Biochemist: The target is a STAS domain-containing protein from Sphingomonadales, possibly just one domain of it. Its site mixes greasy patches with charged side chains, so how does a binder cover the former without stranding the latter away from water?

The target sequence: MFYRPIPQTQLLTKRIVVIATLDVPASYQVGSLMRQCATVMRNQCREANLQVTEVDMKMDLTGTLAVGSLLTKNRRRIGMAVTVRVPTMAIALEVRDRCEARVKRAIATAGITGMAAPYIADGDNGMPALPTFKS

The starting design, an 87-residue minibinder: MSVRERFIKVVEKIIEELERGEDIKKVVNKYYAELAFLYTDLGMEGEVTPEIKEYMRKFSDIAQAMPPDLSRESVLRLLRNLLEAVR

Here is the predicted structure of the unmutated complex.
Amino acid sequence: MFYRPIPQTQLLTKRIVVIATLDVPASYQVGSLMRQCATVMRNQCREANLQVTEVDMKMDLTGTLAVGSLLTKNRRRIGMAVTVRVPTMAIALEVRDRCEARVKRAIATAGITGMAAPYIADGDNGMPALPTFKS
Amino acid sequence: MSVRERFIKVVEKIIEELERGEDIKKVVNKYYAELAFLYTDLGMEGEVTPEIKEYMRKFSDIAQAMPPDLSRESVLRLLRNLLEAVR
């Protein structure tokens, strides 16, 4: 009787997302930090031996916008999503947490006050990888 | 309306839709990004306690892992605990 290991070809496609709200100086280049955060997330996924198929980033354009009417001067929002092929949700959740930690470290190393939160979205069902920012 | 009040209202909407029998995954997908941003806003205002962080993490893990035996009542209990921790 053949045993049946979990087939590697039945990988899940998931988007590992980290969003962050940042208080930045008026002239701060938020796009540079966002790209650095996406890079550390992609590297974390690769270190976990996950195939990365897509990296997405989004930032607010005006320095405002939160869910609801949260308007503060110099408060900015960024979102980074890395699409991966992953064997199980348990692995996806572990990598999600490591991505969150790496993003928090990058923000702190930049000397920026910020708060990050992670989540996972489906990568192939038409769900947007990043939330729509609104004021 | 304060960040705290907005966070509470979103959690209450999730509870309300789950109590009406809406599909758990559908409700979570509908609200989770908004809730996550409000959570970061609470943190920026210094209002995330260890208790709030713990319940938010538990909700996130259960809602995204969706184990086969996940009950509607256990999700509702977590959300009600999260509400009490925020209030």

Structural biologist: All structures and outcomes here are computed, so take them as plausible predictions that no measurement has verified. The binder's second helix lies across the target's strands and loops, while its third reaches a charged target helix. Each variant is compared with the best design so far, the reference.

Biochemist: Is it true that p.Arg6His + p.Phe37Asn + p.Glu45Tyr would leave binding unaffected?

Structural biologist: No, predicted binding drops. Binder Phe37 rests against target Ile19, Arg77, Pro131 and Phe133, a patch that the smaller Asn only grazes. Tyr45 gives up the salt bridge to target Arg75, and position 6 stays off the interface. Either loss could contribute.

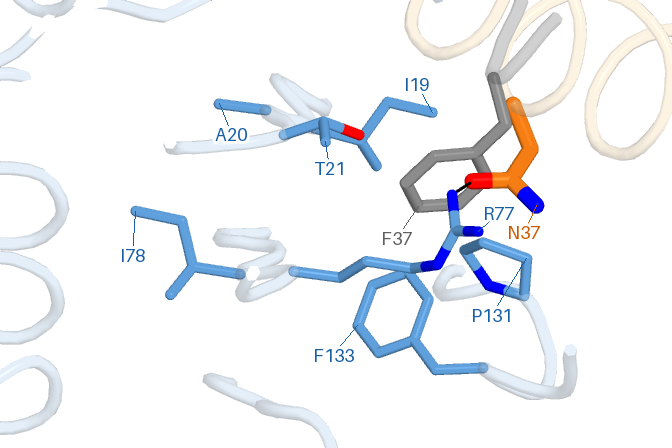
The p.Phe37Asn swap near target Ile19, Arg77, Pro131 and Phe133, with the old side chain gray, the new one orange and target residues blue. Dashes in these pictures mark polar contacts in a single prediction; the text goes by what most predictions agree on, which may be fewer bonds.

Biochemist: After p.Arg57Gln, does the binder attach better?

Structural biologist: No, it is predicted to attach about as before. Arg57, on the third helix, pairs with target Asp97 and Glu100 but sits near the positive Arg96 and Lys104. Gln only brushes Arg96, so perhaps attraction and repulsion disappear together.

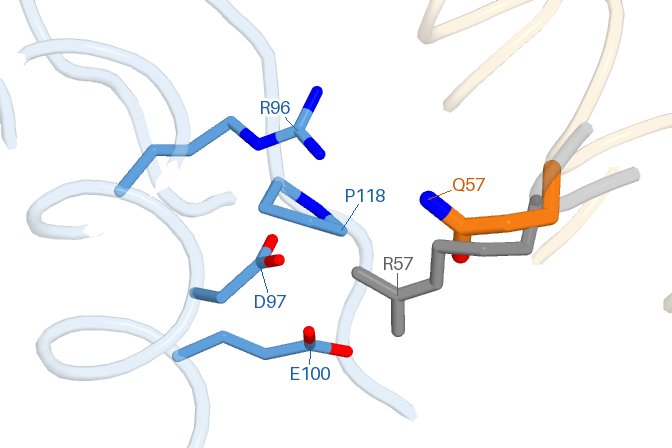
The p.Arg57Gln swap beside target Arg96, Asp97 and Glu100.

Biochemist: Does the p.Ala33Pro variant hold on more tightly?

Structural biologist: Seemingly yes, by prediction, and it becomes the reference. Like Ala, Pro33 lies against target Tyr119 and Pro131. Binder Ala36 now reaches Tyr119 too, and Asp41 gains a hydrogen bond to target Thr21. Proline often strains a helix, but here its ring may seat this one more snugly.

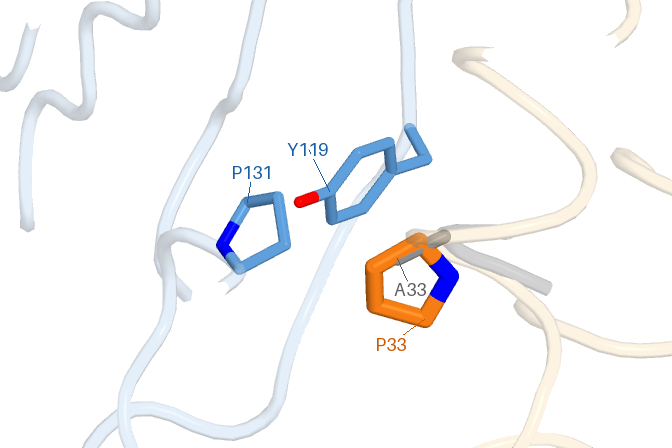
The p.Ala33Pro swap beside target Tyr119 and Pro131.

Biochemist: Say whether p.Lys25Arg + p.Arg57Asn + p.Asp61Met raises binding.

Structural biologist: It doesn't; it lowers predicted binding sharply. Binder Lys25 loses its salt bridge to target Asp122, Arg57 those to Asp97 and Glu100, and Asp61 its own to Arg96. No replacement finds a lasting partner. Since Gln57 is tolerated, I suspect the other losses or their sum.

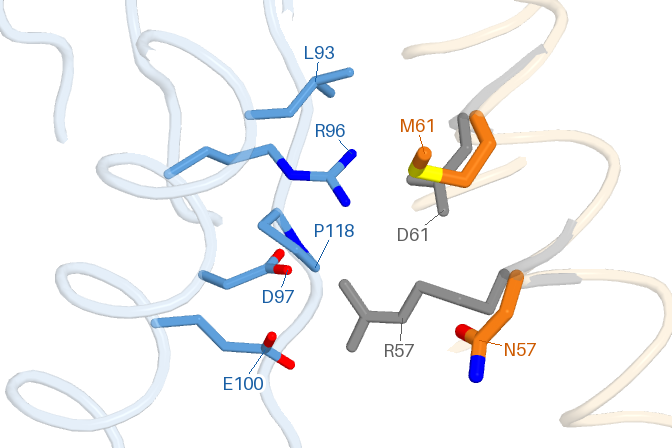
The p.Arg57Asn and p.Asp61Met swaps facing target Arg96, Asp97 and Glu100.

Biochemist: What does p.Asn29Trp + p.Glu45Tyr + p.Arg57Lys do to the strength of the complex?

Structural biologist: It weakens the modelled complex greatly. Trp29 keeps target Met127 and adds Ala121, Tyr45 again forfeits the Arg75 bridge, and Lys57 holds Asp97 but not Glu100. Those modest changes don't readily explain so large a fall.

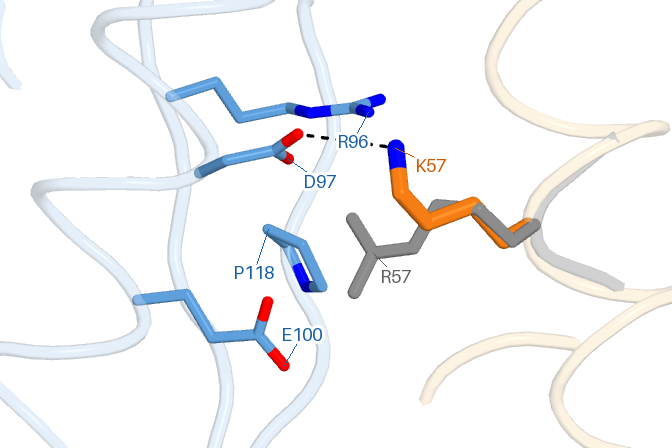
The p.Arg57Lys swap near target Arg96, Asp97 and Glu100.

Biochemist: What's the verdict on p.Tyr32Phe + p.Phe37Glu + p.Met44Ser?

Structural biologist: Unfavourable, with much weaker predicted binding. Phe32 still meets target Tyr119, and Glu37 gains a salt bridge to Arg77 while leaving Ile19. Binder Met44 spans target Thr21 to Asp23 and Thr113 to Met115, whereas little Ser reaches only Thr21. Vacating that space probably hurts, as may a charge beside greasy residues.

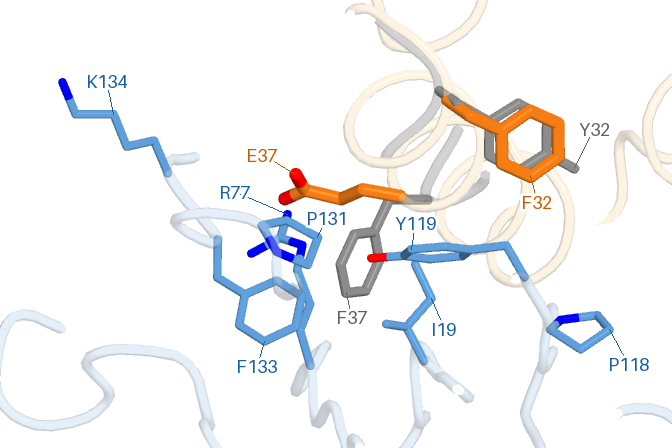
The p.Phe37Glu and p.Tyr32Phe swaps with target Arg77, Tyr119, Pro131 and Phe133.

Biochemist: Would p.Gly43Ala + p.Asp61Asn + p.Gln64Asn leave binding as it is?

Structural biologist: No, binding is expected to drop. Ala43 settles against target Met115, but Asn61 reduces the Arg96 salt bridge to a hydrogen bond. The shorter Asn64 keeps target Tyr119 and Ile120 while losing its own bond to Arg96. A looser hold on that arginine may outweigh the added methyl.

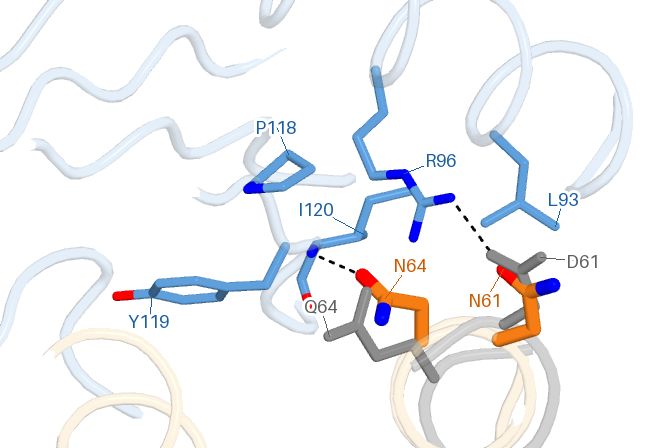
The p.Gln64Asn and p.Asp61Asn swaps around target Arg96, Tyr119 and Ile120.

Biochemist: Does the binder attach better with p.Met44Arg?

Structural biologist: No, it attaches far less well in the prediction. Arg44 forms a salt bridge with target Asp23 and touches Thr21 and Arg75, but abandons Leu22 and Thr113 to Met115. The new ion pair apparently cannot replace the fit of methionine's flexible, nonpolar chain.

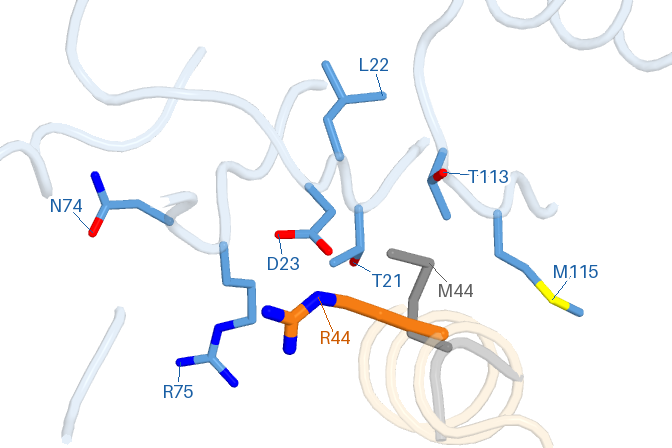
The p.Met44Arg swap among target Thr21, Asp23, Arg75 and Met115.

Biochemist: Is the grip tighter with p.Lys25Phe + p.Gln64Tyr?

Structural biologist: Seemingly not; the predicted grip loosens. Phe25 drops the bridge to target Asp122 and gains nothing. Tyr64 lies against target Met89, Ile120 and Ala121, but lacks glutamine's hydrogen bonds to Arg96 and the Ile120 backbone. Either swap could be responsible.

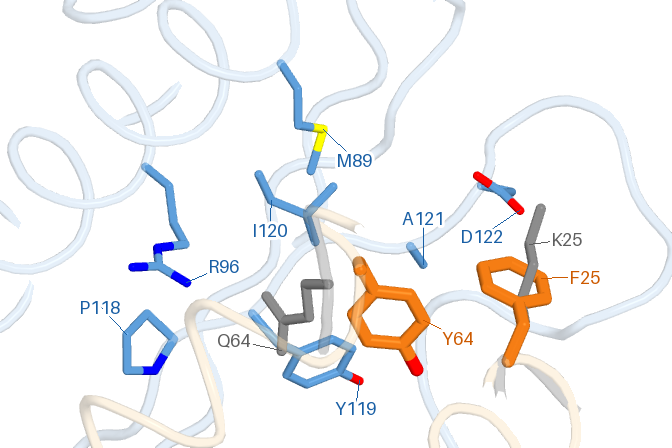
The p.Gln64Tyr and p.Lys25Phe swaps with target Met89, Ile120, Ala121 and Asp122.

Biochemist: Tell me whether p.Pro33Val + p.Asp41Ile raises binding.

Structural biologist: It doesn't; computed binding falls. Val33 keeps target Tyr119 but loses Pro131, and binder Ala36 slips off Tyr119. Ile41 can neither hydrogen-bond to target Thr21 nor pair with Arg77, so that polar spot probably goes unsatisfied.

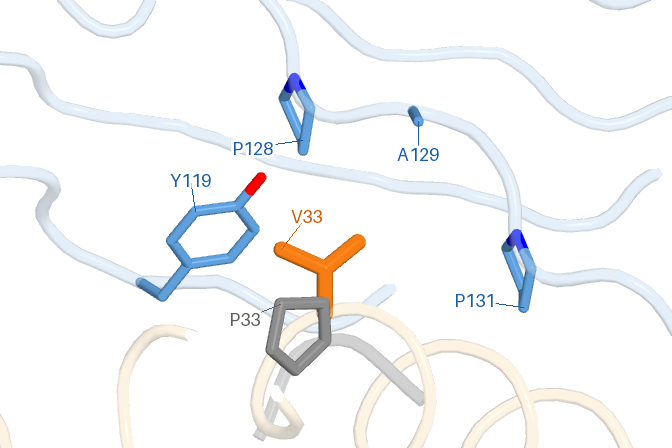
The p.Pro33Val swap near target Tyr119 and Pro131.

Biochemist: How does p.Asp41Glu + p.Glu45Ser + p.Gln64Phe affect the complex?

Structural biologist: It strengthens the predicted complex, and all three swaps enter the reference. The longer Glu41 keeps both links to target Thr21 and Arg77 and fits more closely against Thr21. Phe64 gives up its hydrogen bonds but still covers target Tyr119 and Ile120. Ser45 loses the Arg75 bridge, which appears dispensable here. This variant can't apportion the credit.

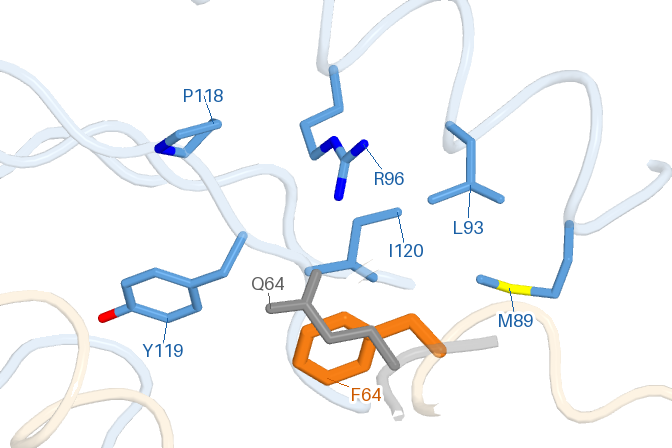
The p.Gln64Phe swap near target Met89, Leu93, Tyr119 and Ile120.

Biochemist: And the verdict on p.Ser60Ile?

Structural biologist: Unfavourable: modelled binding is much weaker. Ser60, on the third helix, hydrogen-bonds to target Arg96, while Ile merely skims Arg96 and Pro118. The spot seems to suit a small polar group over a branched hydrocarbon.

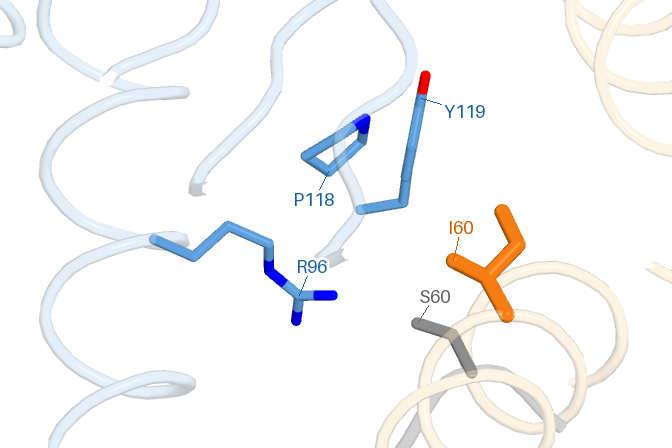
The p.Ser60Ile swap beside target Arg96 and Pro118.

Biochemist: Is binding indifferent to p.Tyr32Arg + p.Tyr39Trp + p.Arg57Leu?

Structural biologist: No, it is predicted to drop steeply. Arg32 stays on target Tyr119 and adds a bond to the Ile120 backbone, Trp39 moves from Met115 to Ala117, and Leu57 loses both salt bridges. Binder Phe37 and Met44 also shed contacts, suggesting that the second helix sits less well.

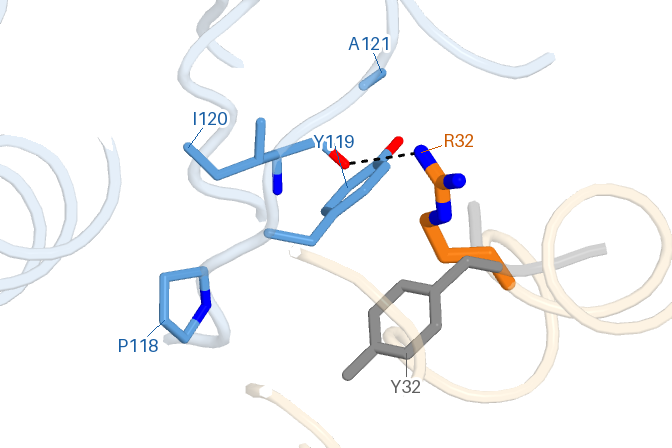
The p.Tyr32Arg swap beside target Tyr119 and Ile120.

Biochemist: After p.Phe37Ile + p.Arg57Ser + p.Ser60Val, is attachment better?

Structural biologist: No, predicted attachment is far poorer. Ile37 keeps target Pro131 and Phe133, exchanging Arg77 and Lys134 for Ile19, and Ser57 has no partner. Val60 loses the Arg96 hydrogen bond just as Ile does, making it a likely contributor.

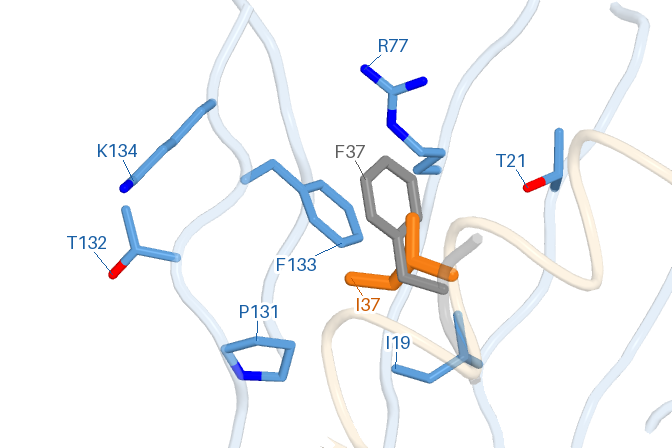
The p.Phe37Ile swap among target Ile19, Arg77, Pro131 and Phe133.

Biochemist: Does p.Glu41Ala + p.Ala65Gly hold the target more tightly?

Structural biologist: Seemingly not; its computed grip loosens greatly. Ala41 cannot bond to target Thr21 or Arg77. Gly65, in a binder loop, gives up only faint contact with target Met89 and Leu93. I suspect the missing carboxylate, though glycine's flexibility could matter too.

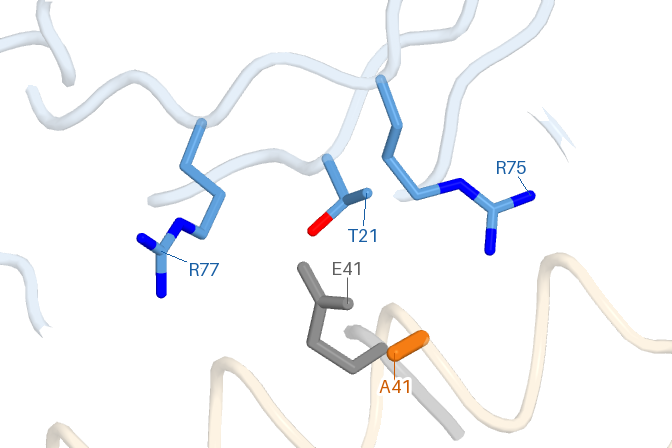
The p.Glu41Ala swap facing target Thr21, Arg75 and Arg77.

Biochemist: Say whether p.Phe37His + p.Ala63Gln raises binding.

Structural biologist: It does in the prediction, giving a new reference. His37 keeps a flat ring against target Pro131 and Phe133 while releasing Arg77 and Lys134. Gln63 hydrogen-bonds to the target's Ile120 backbone, which Ala cannot reach. Binder Glu41 also gains target Arg75, and Phe64 shifts from Tyr119 toward Met89. Either swap may drive the gain.

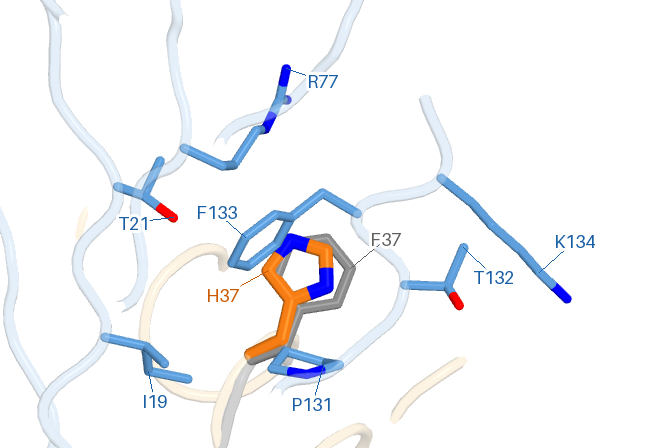
The p.Phe37His swap near target Arg77, Pro131 and Phe133.

Biochemist: What does p.Phe64Gln do to the complex?

Structural biologist: It weakens it, as modelled. Gln64 recovers hydrogen bonds to target Arg96 and the Ile120 backbone, but of the Met89, Leu93 and Ile120 cluster that Phe covers, it rests only against Leu93. In this setting, nonpolar coverage appears worth more than those bonds.

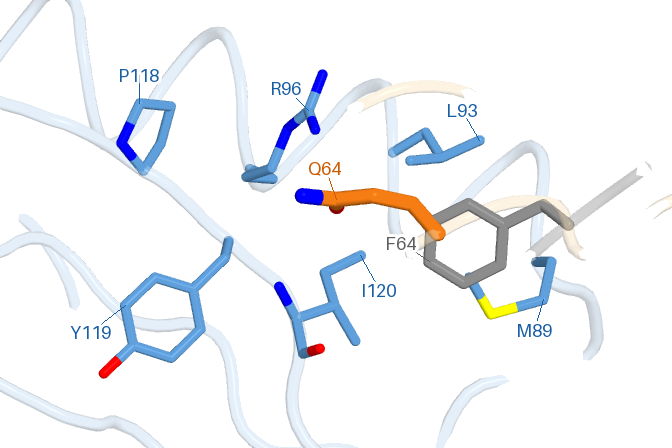
The p.Phe64Gln swap near target Met89, Leu93, Arg96 and Ile120, with the old binder overlaid on the new pose.

Biochemist: Which design comes out best overall?

Structural biologist: The one carrying p.Ala33Pro + p.Phe37His + p.Asp41Glu + p.Glu45Ser + p.Ala63Gln + p.Gln64Phe. It is predicted to bind far better than the start, with a confidently modelled interface.

Its sequence: MSVRERFIKVVEKIIEELERGEDIKKVVNKYYPELAHLYTELGMSGEVTPEIKEYMRKFSDIQFAMPPDLSRESVLRLLRNLLEAVR

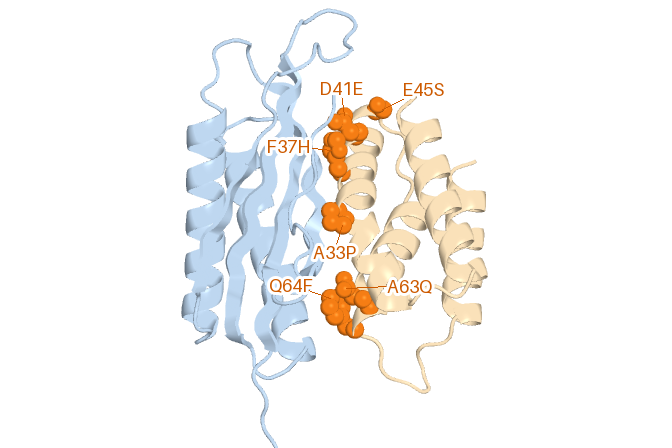
The whole final complex, with the target pale blue, the binder pale orange and side chains that differ from the start as orange spheres.

Biochemist: So what does this target want from a binder?

Structural biologist: The predictions favor nonpolar packing in three places: Pro33 against target Tyr119 and Pro131, Met44 between the stretches around Thr21 and Met115, and Phe64 on Met89, Leu93 and Ile120. Single swaps support each. A flat ring at binder position 37 also seems to suit target Pro131 and Phe133, though that evidence comes from combined swaps.

For polar partners, they favor a small one, Ser60, for target Arg96. Less certainly, they favor Asp61 for the same arginine, a carboxylate at 41 for Arg75 and Arg77, and Gln63 for the Ile120 backbone. Binder Tyr32, Tyr39 and Thr40 complete the contact along the target's strand from Met115 to Tyr119, but none is tested alone.

They argue against Arg at 44, branched hydrocarbons at 60 and, probably, removing the acid at 41. Salt bridges need judging individually: those at 45 and 57 can be spared in some settings, and a new one is no assured substitute for a well-filled space.